The target is the bacterial ribosomal protein uL29, or one domain of it, a small protein of the large ribosomal subunit. Target sequence: MKARELQELRQGSSPQDLQEKVQDLKSELFNLRFQLATGQLENPMRIREVKKSIAQIKTILREKELRAFEQ

The binder is a nanobody, a single antibody domain that mostly reaches its target through three loops, CDR1, CDR2 and CDR3. Starting binder sequence: DVQLVESGGGLVQPGGSLRLSCAYSGSVDYFQMMDWYRQAPGKERELVAGIFSVSPNSADSTNYADSVKGRFTISRDSAKNTVYLQMNSLKPEDTAVYYCNADLTRRGEDYDYWGQGTQVTVSS

Structure prediction before any mutation:
């Protein structure tokens, strides 16, 4: 996910919205693995992109959690 | 920590059925995604079936390799911490060691857990 998109999520999305996006990406990843196994995946880099996006959003969720405790 | 144990393998005739079990235990109460893989002699390990849900109380989504669709069914019983693979209409080409796999993400890090495998042999 690009830096601008991440900044928009960090500033404009609730923790609930971010968690929903994580779940949608996990569902996509589940199906992409089967597409790869059957040779149907046109863009093999999509799996890496989805994994990266999940990790980035989870980092944002953790940042929000930590900031709430500090205040 | 986390342990996966497969069971239910054995020798079966073509057209027969087996049900594999994967019991998991340790410092985990739920996996969102669990899969069955298999590896035949001299071949690469291949994905066979997978099960996914967003929470323990949500409906499961399943997916299958083309070679097993309609013959194999993945399911789970969260109360027993067990994932099953029901294998019907077995063929000699289903002969392989079957592995259970589960992914866990903790604190932004990914962990893969694998069982030791259970042998399935389909021969007349």
């Amino acid at each position: 996910m690009k830096a601008r998109e991440l900044q928009e999520l960090r500033q404009g999305s609730s923790p609930q919205d971010l968690q929903e996006k994580v779940q949608d990406l996990k569902s996509e990843l589940f199906n992409l693995r089967f597409q790869l196994a059957t040779g149907q995946l046109e863009n093999p880099m999509r799996i890496r992109e989805v994994k990266k996006s999940i990790a980035q959003i989870k980092t944002i969720l953790r940042e929000k959690e930590l900031r709430a405790f500090e205040q | 920590d986390v342990q996966l144990v497969e069971s239910g393998g054995g020798l079966v005739q073509p057209g027969g059925s087996l049900r594999l079990s994967c019991a998991y235990s340790g410092s985990v109460d739920y996996f969102q995604m669990m899969d069955w893989y298999r590896q035949a002699p001299g071949k690469e390990r291949e994905l066979v079936a997978g099960i996914f849900s967003v929470s323990p109380n949500s409906a499961d989504s399943t997916n299958y390799a083309d070679s097993v669709k309609g013959r194999f069914t993945i399911s789970r019983d969260s109360a027993k911490n067990t994932v099953y693979l029901q294998m019907n209409s077995l063929k000699p080409e289903d002969t392989a060691v079957y592995y259970c796999n589960a992914d866990l993400t903790r604190r932004g890090e990914d962990y893969d857990y694998w069982g030791q495998g259970t042998q399935v042999t389909v021969s007349s």

Residues are numbered in order along each chain. Nothing here is measured: the structures are computed, and so is every verdict on binding.

The site lies on helices of uL29. Phe30, Phe34 and Ala37 offer a greasy surface, Lys26 and Arg33 add positive charge, and Gln23 is polar. In the starting design, the binder's CDR1 supplies Gln32, which hydrogen-bonds to Gln23 and Lys26; Met33, which rests on Phe30 and Arg33; and Asp35, which forms a salt bridge with Arg33. Phe52 in CDR2 covers Lys26, Ser27 and Phe30, while Val54 touches Gln23. From the framework, Leu47 and Asn63 lean on the greasy surface and Tyr37 hydrogen-bonds to Arg33.

Each mutant below changes the working design, meaning the best one so far.

## Met33Gly

Problem: Met33 sits in CDR1. Rate Met33Gly as positive, negative or null for predicted affinity.

Solution: Negative, most likely; the mutant is predicted to bind less well, and the starting design remains the working design. Met33 lies against Phe30 and Arg33 of the target. Glycine has no side chain to put there, and the model no longer finds a dependable way to dock the mutant. The lost greasy contact probably explains the drop.

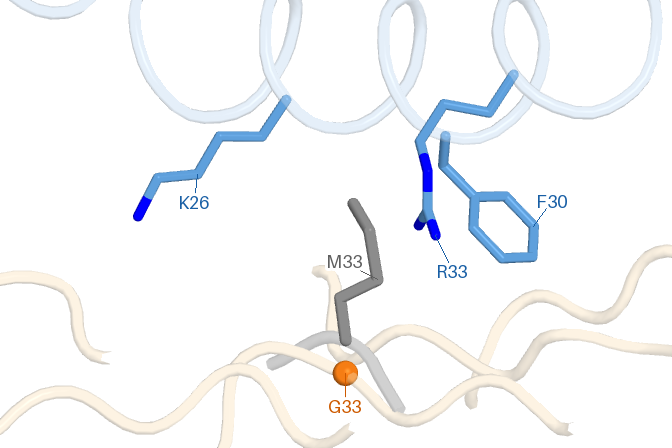
Met33Gly in close-up, laid onto the earlier design's pose, with the old side chain gray, the new residue orange and the target's Lys26, Phe30 and Arg33 blue. Each close-up shows one of several predicted models, with close polar atoms joined by dashes; the text goes by what most predictions agree on, which may be fewer bonds.

## Asp35Phe + Pro56Arg

Problem: One mutation is in CDR1, the other in CDR2. True or false: the Asp35Phe + Pro56Arg mutant is predicted to outperform the working design in binding uL29.

Solution: True, it is predicted to outperform it, and it becomes the working design. Asp35 held the target's Arg33 by a salt bridge. Phe35 gives that up but lies against Phe30, Arg33 and Phe34. Nearby, Met33 gains contact with Lys26 and loses it with Arg33. Position 56 has no steady contact before or after. An aromatic side chain plausibly suits the two target phenylalanines better than an acid does, though the mutations are not tested separately.

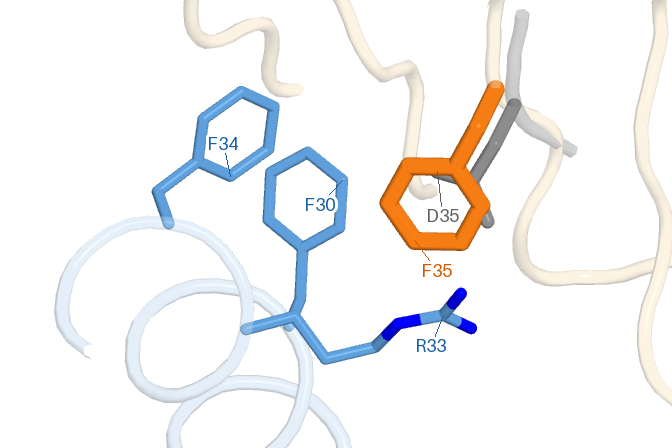
Asp35Phe in close-up, with the target's Phe30, Arg33 and Phe34.

## Gln32Arg + Met33Asp + Phe35Asp

Problem: Three CDR1 residues change together. What verdict would you give Gln32Arg + Met33Asp + Phe35Asp for predicted binding?

Solution: Unfavourable; predicted binding goes down by a large margin, and the working design stays as it was. Before the change, Gln32 hydrogen-bonds to Gln23 and Lys26, Met33 covers Lys26, Leu29 and Phe30, and Phe35 covers Phe30, Arg33 and Phe34. Afterwards, none of the three has a contact that can be relied on. Two acids in place of two greasy side chains are a likely cause, but the share of each mutation is unknown.

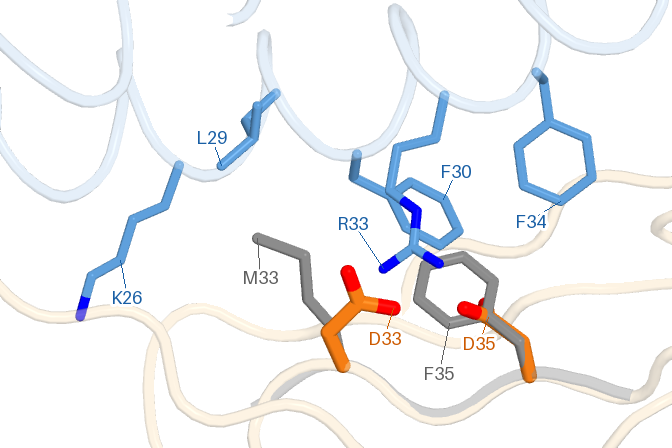
Met33Asp and Phe35Asp in close-up, laid onto the earlier design's pose, with the target's Lys26, Leu29, Phe30, Arg33 and Phe34.

## Gly50Ile + Asp103Gln

Problem: Gly50 is in CDR2 and Asp103 in CDR3. What is the net effect on predicted binding when the working design takes on Gly50Ile + Asp103Gln?

Solution: A net loss in predicted binding, and a large one; the working design is unchanged. Gly50 lightly grazes the target's Phe30 and Phe34, and Asp103 forms a salt bridge with Arg33. The mutant has no trustworthy docked arrangement. Glutamine is neutral, so it cannot replace that salt bridge, and isoleucine needs room that glycine does not. Either could contribute, and the pair does not show which matters more.

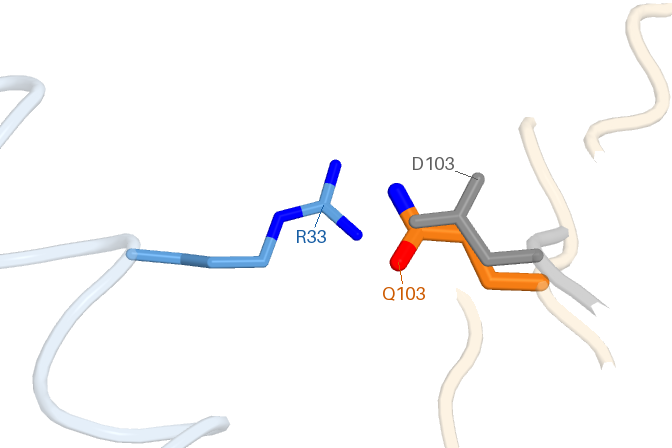
Asp103Gln in close-up, laid onto the earlier design's pose, with the target's Arg33.

## Gly50Asn + Val54Asn

Problem: Both positions are in CDR2. Rate Gly50Asn + Val54Asn as positive, negative or null for predicted affinity.

Solution: Negative, most likely, with a large predicted drop; the working design is kept. Gly50 has only a glancing contact with Phe30 and Phe34, and Val54 rests on Gln23. With both changed to asparagine, the docking is no longer reliable. A larger, polar side chain close to two phenylalanines may fit badly at position 50, but the effect of Val54Asn cannot be separated from it.

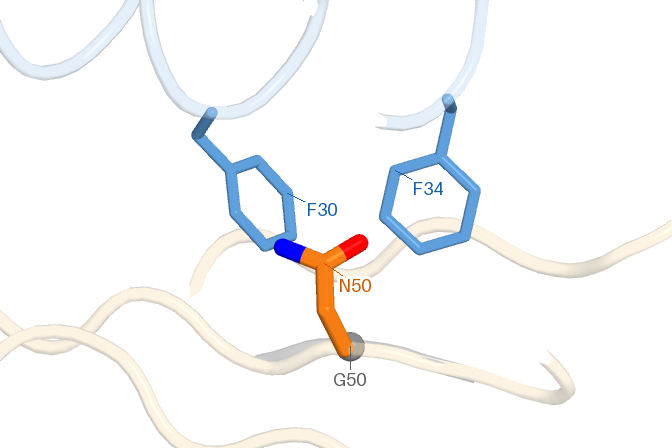
Gly50Asn in close-up, laid onto the earlier design's pose, with the target's Phe30 and Phe34.

## Phe35Gly + Phe52Trp + Val54Ile

Problem: One CDR1 and two CDR2 residues change. True or false: the Phe35Gly + Phe52Trp + Val54Ile mutant is predicted to outperform the working design.

Solution: False, it is predicted to underperform, and by a wide margin, so the working design stands. Phe35 covers Phe30, Arg33 and Phe34; Phe52 covers Lys26, Ser27 and Phe30; Val54 touches Gln23. No dependable contacts remain at these positions in the mutant. Removing the aromatic side chain at 35 is a plausible part of the damage, while tryptophan and isoleucine keep the greasy character of what they replace. The three effects remain tangled.

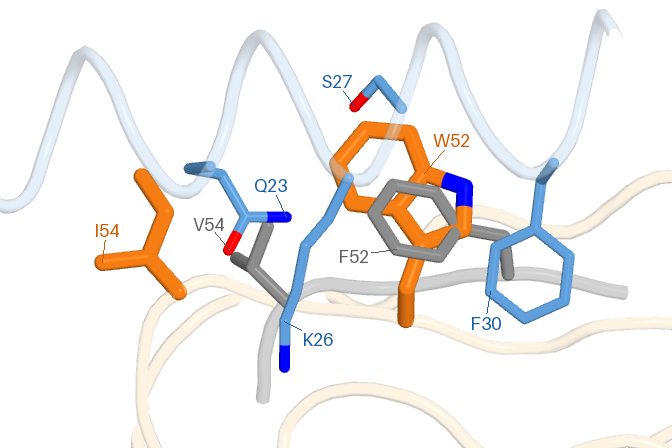
Phe52Trp and Val54Ile in close-up, with the target's Gln23, Lys26, Ser27 and Phe30.

## Met33Asp + Phe35Asp

Problem: Two CDR1 residues become aspartate, with Gln32 left alone. What verdict would you give Met33Asp + Phe35Asp for predicted binding?

Solution: Unfavourable; predicted binding goes down sharply, and the working design does not change. Met33 and Phe35 together cover a stretch of target from Lys26 to Phe34, and the model cannot place the double aspartate mutant with any certainty. Because Gln32 is intact here, a change at position 32 is not needed for a large loss. Small charged side chains are probably poor partners for Leu29, Phe30 and Phe34.

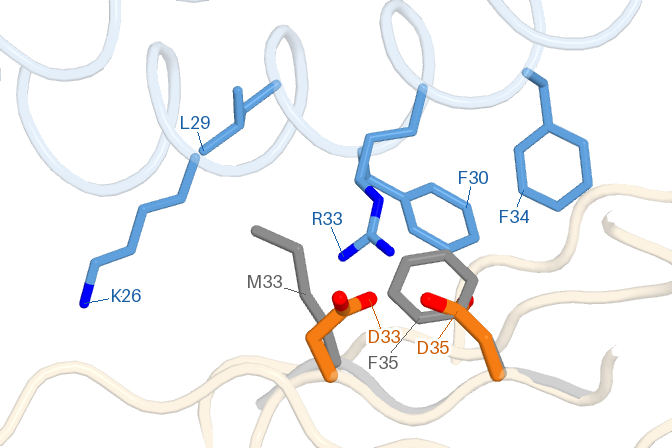
Met33Asp and Phe35Asp in close-up, without a change at position 32, laid onto the earlier design's pose, with the target's Lys26, Leu29, Phe30, Arg33 and Phe34.

## Gln32Glu

Problem: Gln32 is in CDR1. What is the net effect on predicted binding when Gln32Glu is made in the working design?

Solution: No net effect is predicted, so the working design keeps Gln32. Gln32 hydrogen-bonds to the target's Gln23 and Lys26. Glu32 loses those hydrogen bonds but forms a salt bridge with Lys26, and it still rests against that lysine. The likely reading is a fair trade: a negative charge suits Lys26, at the cost of the link to Gln23.

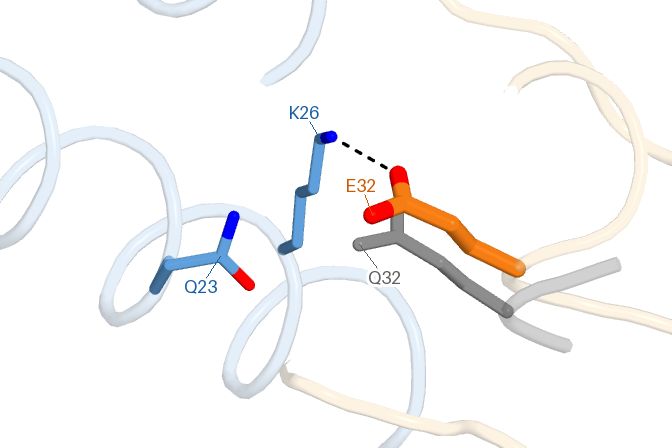
Gln32Glu in close-up, with the target's Gln23 and Lys26.

## Phe35Arg

Problem: Position 35 is in CDR1. Rate Phe35Arg as positive, negative or null for predicted affinity.

Solution: Negative, most likely; predicted binding is worse and the working design carries on. Phe35 lies over Phe30, Arg33 and Phe34, and with arginine there the model is unsure how the mutant docks. Arginine is long enough to reach the target, but it brings a positive charge towards Arg33, which is also positive. That repulsion, with the loss of an aromatic side chain, probably accounts for the result.

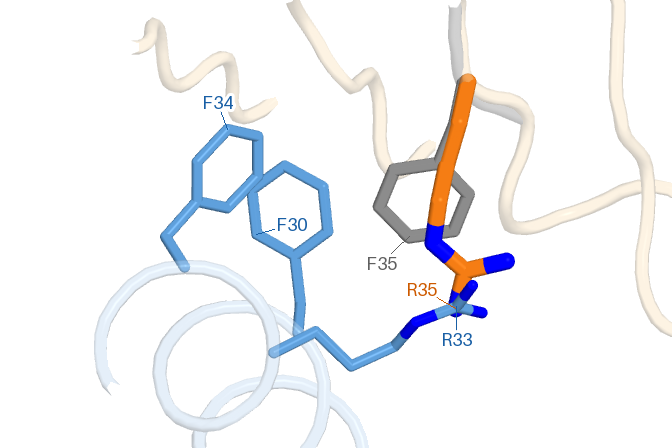
Phe35Arg in close-up, laid onto the earlier design's pose, with the target's Phe30, Arg33 and Phe34.

## Met33Asp

Problem: This CDR1 mutation is made alone. True or false: the Met33Asp mutant is predicted to outperform the working design.

Solution: False, it is predicted to underperform, and the working design is retained. Met33 touches Lys26, Leu29 and Phe30, and Asp33 has no contact the model can vouch for. An acid might have been drawn to Lys26, but it is a poor match for Leu29 and Phe30, which probably weighs more. As a single mutation, this shows that Met33Asp is harmful by itself in the predictions.

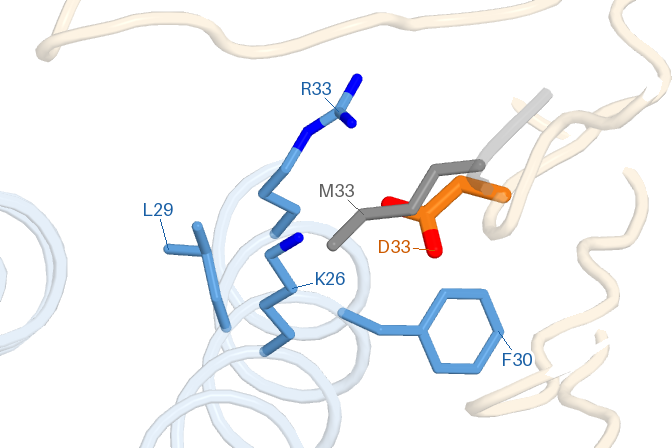
Met33Asp in close-up, with the target's Lys26, Leu29, Phe30 and Arg33.

## Met33Leu + Thr105Glu + Asp110Asn

Problem: One CDR1 mutation joins two in CDR3. What verdict would you give Met33Leu + Thr105Glu + Asp110Asn for predicted binding?

Solution: Favourable; predicted binding goes up, and this mutant becomes the working design. Leu33 keeps Met33's contacts with Lys26, Leu29 and Phe30. Thr105 and Asp110 had no steady contact with the target. Now Glu105 lies against Ile54 and Ala55, its backbone hydrogen-bonds to Lys58, and Asn110 rests on Lys51. The wider CDR3 contact is a reasonable explanation, but credit cannot be divided among the three.

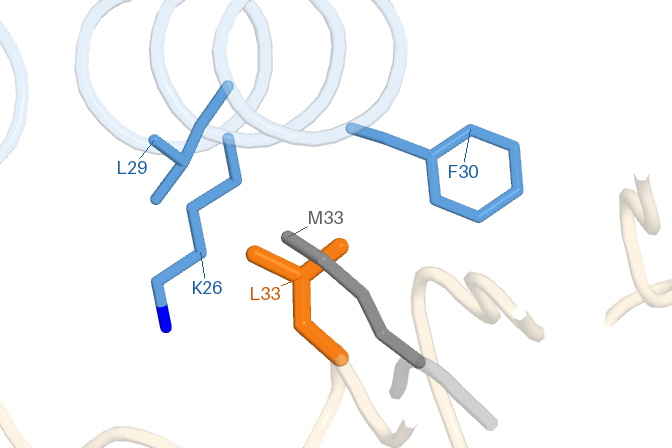
Met33Leu in close-up, with the target's Lys26, Leu29 and Phe30.

## Val54Asp

Problem: Val54 is in CDR2. What is the net effect on predicted binding when Val54Asp is made in the working design?

Solution: A net gain in predicted binding, and the mutant becomes the working design. The new side chain does little directly: Val54 rested on Gln23, and Asp54 only grazes it. The neighbours change more. Ser55 now hydrogen-bonds to Gln23 through both its backbone and its side chain, and Arg56 comes to lie against Gln23. The benefit probably arrives through these neighbours, with more polar contact to a polar target residue.

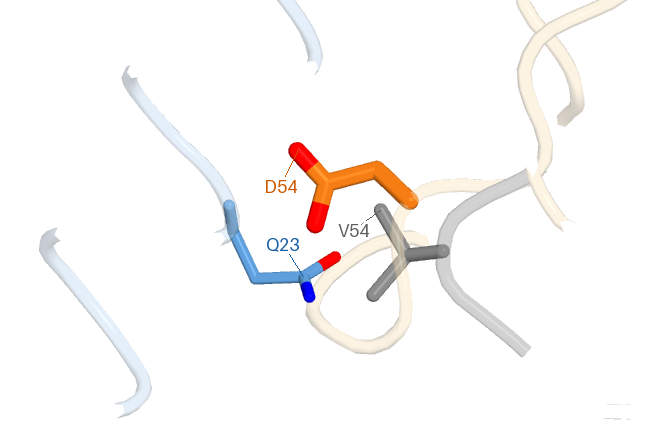
Val54Asp in close-up, with the target's Gln23.

## Phe31Ile + Arg107Gly

Problem: Phe31 is in CDR1 and Arg107 in CDR3. Rate Phe31Ile + Arg107Gly as positive, negative or null for predicted affinity.

Solution: Null, most likely, and the working design stays in place. Position 31 has no steady contact before or after, and Arg107 gives up only a slight touch on the target's Arg62. Elsewhere, Glu105 exchanges a salt bridge with Arg62 for one with Lys26 and touches Ile54, while Gln32 rests on Lys26. Losing Arg107 probably costs little because two positive charges do not attract.

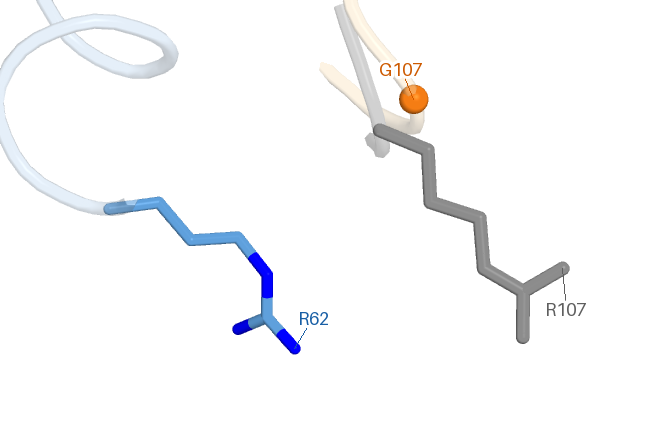
Arg107Gly in close-up, with the target's Arg62.

## Gly50Ile + Phe52Leu + Arg107Lys

Problem: Two CDR2 mutations join one in CDR3. True or false: the Gly50Ile + Phe52Leu + Arg107Lys mutant is predicted to outperform the working design.

Solution: False, it is predicted to fall far short, and the working design survives. Gly50 skims Phe30 and Phe34, Phe52 covers Lys26, Ser27 and Phe30, and Arg107 lightly meets Arg62. The mutant cannot be docked with confidence. Added bulk at 50 and a lost aromatic ring at 52 are both plausible causes, and the result does not choose between them.

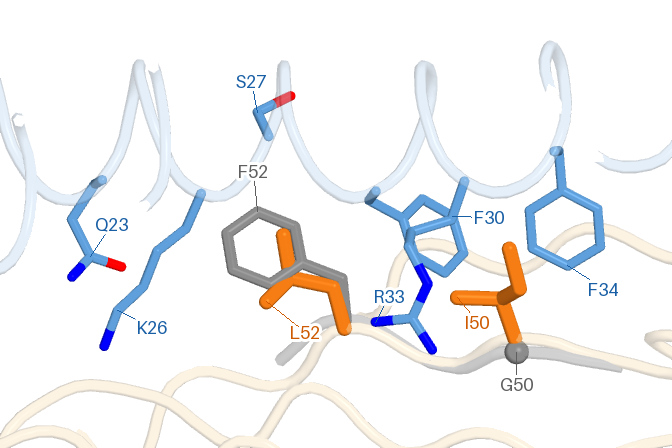
Gly50Ile and Phe52Leu in close-up, laid onto the earlier design's pose, with the target's Gln23, Lys26, Ser27, Phe30, Arg33 and Phe34.

## Ser55Thr

Problem: Ser55 is in CDR2. What verdict would you give Ser55Thr for predicted binding?

Solution: Neutral; predicted binding is flat, and the working design keeps Ser55. Serine hydrogen-bonds to the target's Gln23 through its backbone and its side chain. Threonine keeps both bonds and adds some contact with the same residue. Both side chains carry a hydroxyl group, which probably explains why they are interchangeable here.

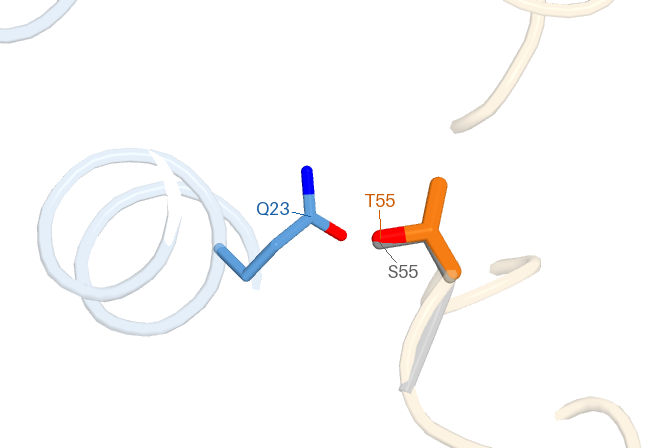
Ser55Thr in close-up, with the target's Gln23.

## Leu33Asp + Arg56Lys

Problem: Leu33 is in CDR1 and Arg56 in CDR2. What is the net effect on predicted binding when the working design takes on Leu33Asp + Arg56Lys?

Solution: A net loss in predicted binding, and a large one, so the working design is untouched. Leu33 covers Lys26, Leu29 and Phe30, but Asp33 only brushes Phe30. Arg56 forms salt bridges with Glu20 and Asp24 and lies against Gln23, while Lys56 has just a faint contact with Glu20. Ser55 also loses its hydrogen bonds to Gln23, and Glu105 its contact with Ala55. An acid facing greasy residues is a likely contributor; how much Arg56Lys adds is unclear.

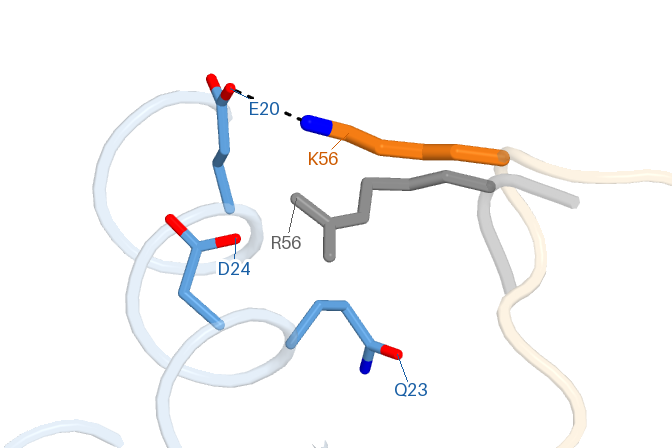
Arg56Lys in close-up, with the target's Glu20, Gln23 and Asp24.

## Arg107Gly + Glu109Arg

Problem: Both residues are in CDR3. Rate Arg107Gly + Glu109Arg as positive, negative or null for predicted affinity.

Solution: Null, most likely, and the working design remains the Val54Asp mutant. Arg107 just reaches the target's Arg62, and Gly107 does not. Position 109 has no steady contact as glutamate or as arginine. With so little contact at stake, a flat result is unsurprising.

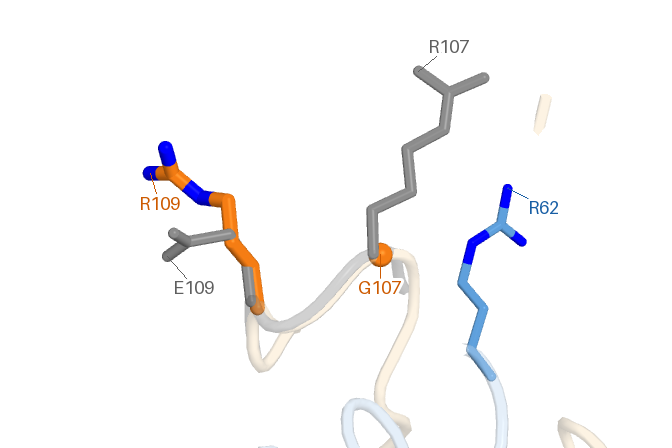
Arg107Gly and Glu109Arg in close-up, with the target's Arg62.

## What this target wants from a binder

The best design overall is the Val54Asp mutant, which carries Met33Leu, Asp35Phe, Val54Asp, Pro56Arg, Thr105Glu and Asp110Asn relative to the start. It is predicted to bind far better than the starting design. Final binder sequence: DVQLVESGGGLVQPGGSLRLSCAYSGSVDYFQLMFWYRQAPGKERELVAGIFSDSRNSADSTNYADSVKGRFTISRDSAKNTVYLQMNSLKPEDTAVYYCNADLERRGENYDYWGQGTQVTVSS

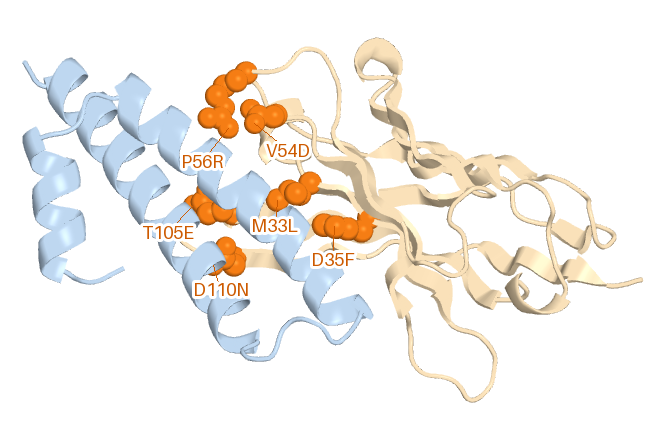
The whole final complex, with the target pale blue, the binder pale orange and the side chains that differ from the start shown as orange spheres.

The predictions favor a greasy centre. Position 33 wants a medium-sized greasy side chain, methionine or leucine, against Lys26, Leu29 and Phe30; glycine and aspartate each do worse there alone. Position 35 favors phenylalanine over Phe30, Arg33 and Phe34. Arginine alone is worse, and the mutants with glycine or aspartate there also lose, though in company. Phe52 is best kept, since both mutants that replace it fall far behind, again alongside other changes. The same caution covers Gly50, where every replacement comes with a large loss but never alone.

Around that centre, the predictions favor polar and charged partners. Position 32 accepts glutamine or glutamate near Lys26, and position 55 accepts serine or threonine for Gln23. Aspartate at 54 helps, apparently through its neighbours. Arg56 meets the acids Glu20 and Asp24, and the lysine mutant keeps little of that contact.

In CDR3, acids suit the target's basic residues: Asp103 bridges Arg33 and Lys51, and Glu105 bridges Lys58 and Arg62. The side chain of Asn110 hydrogen-bonds to the backbone of Lys51. The support for Glu105 and Asn110 comes from a combined mutant, so their separate worth is open. Positions 107 and 109 seem to matter little. What the predictions warn against most clearly is an acid at position 33 or a positive charge at position 35.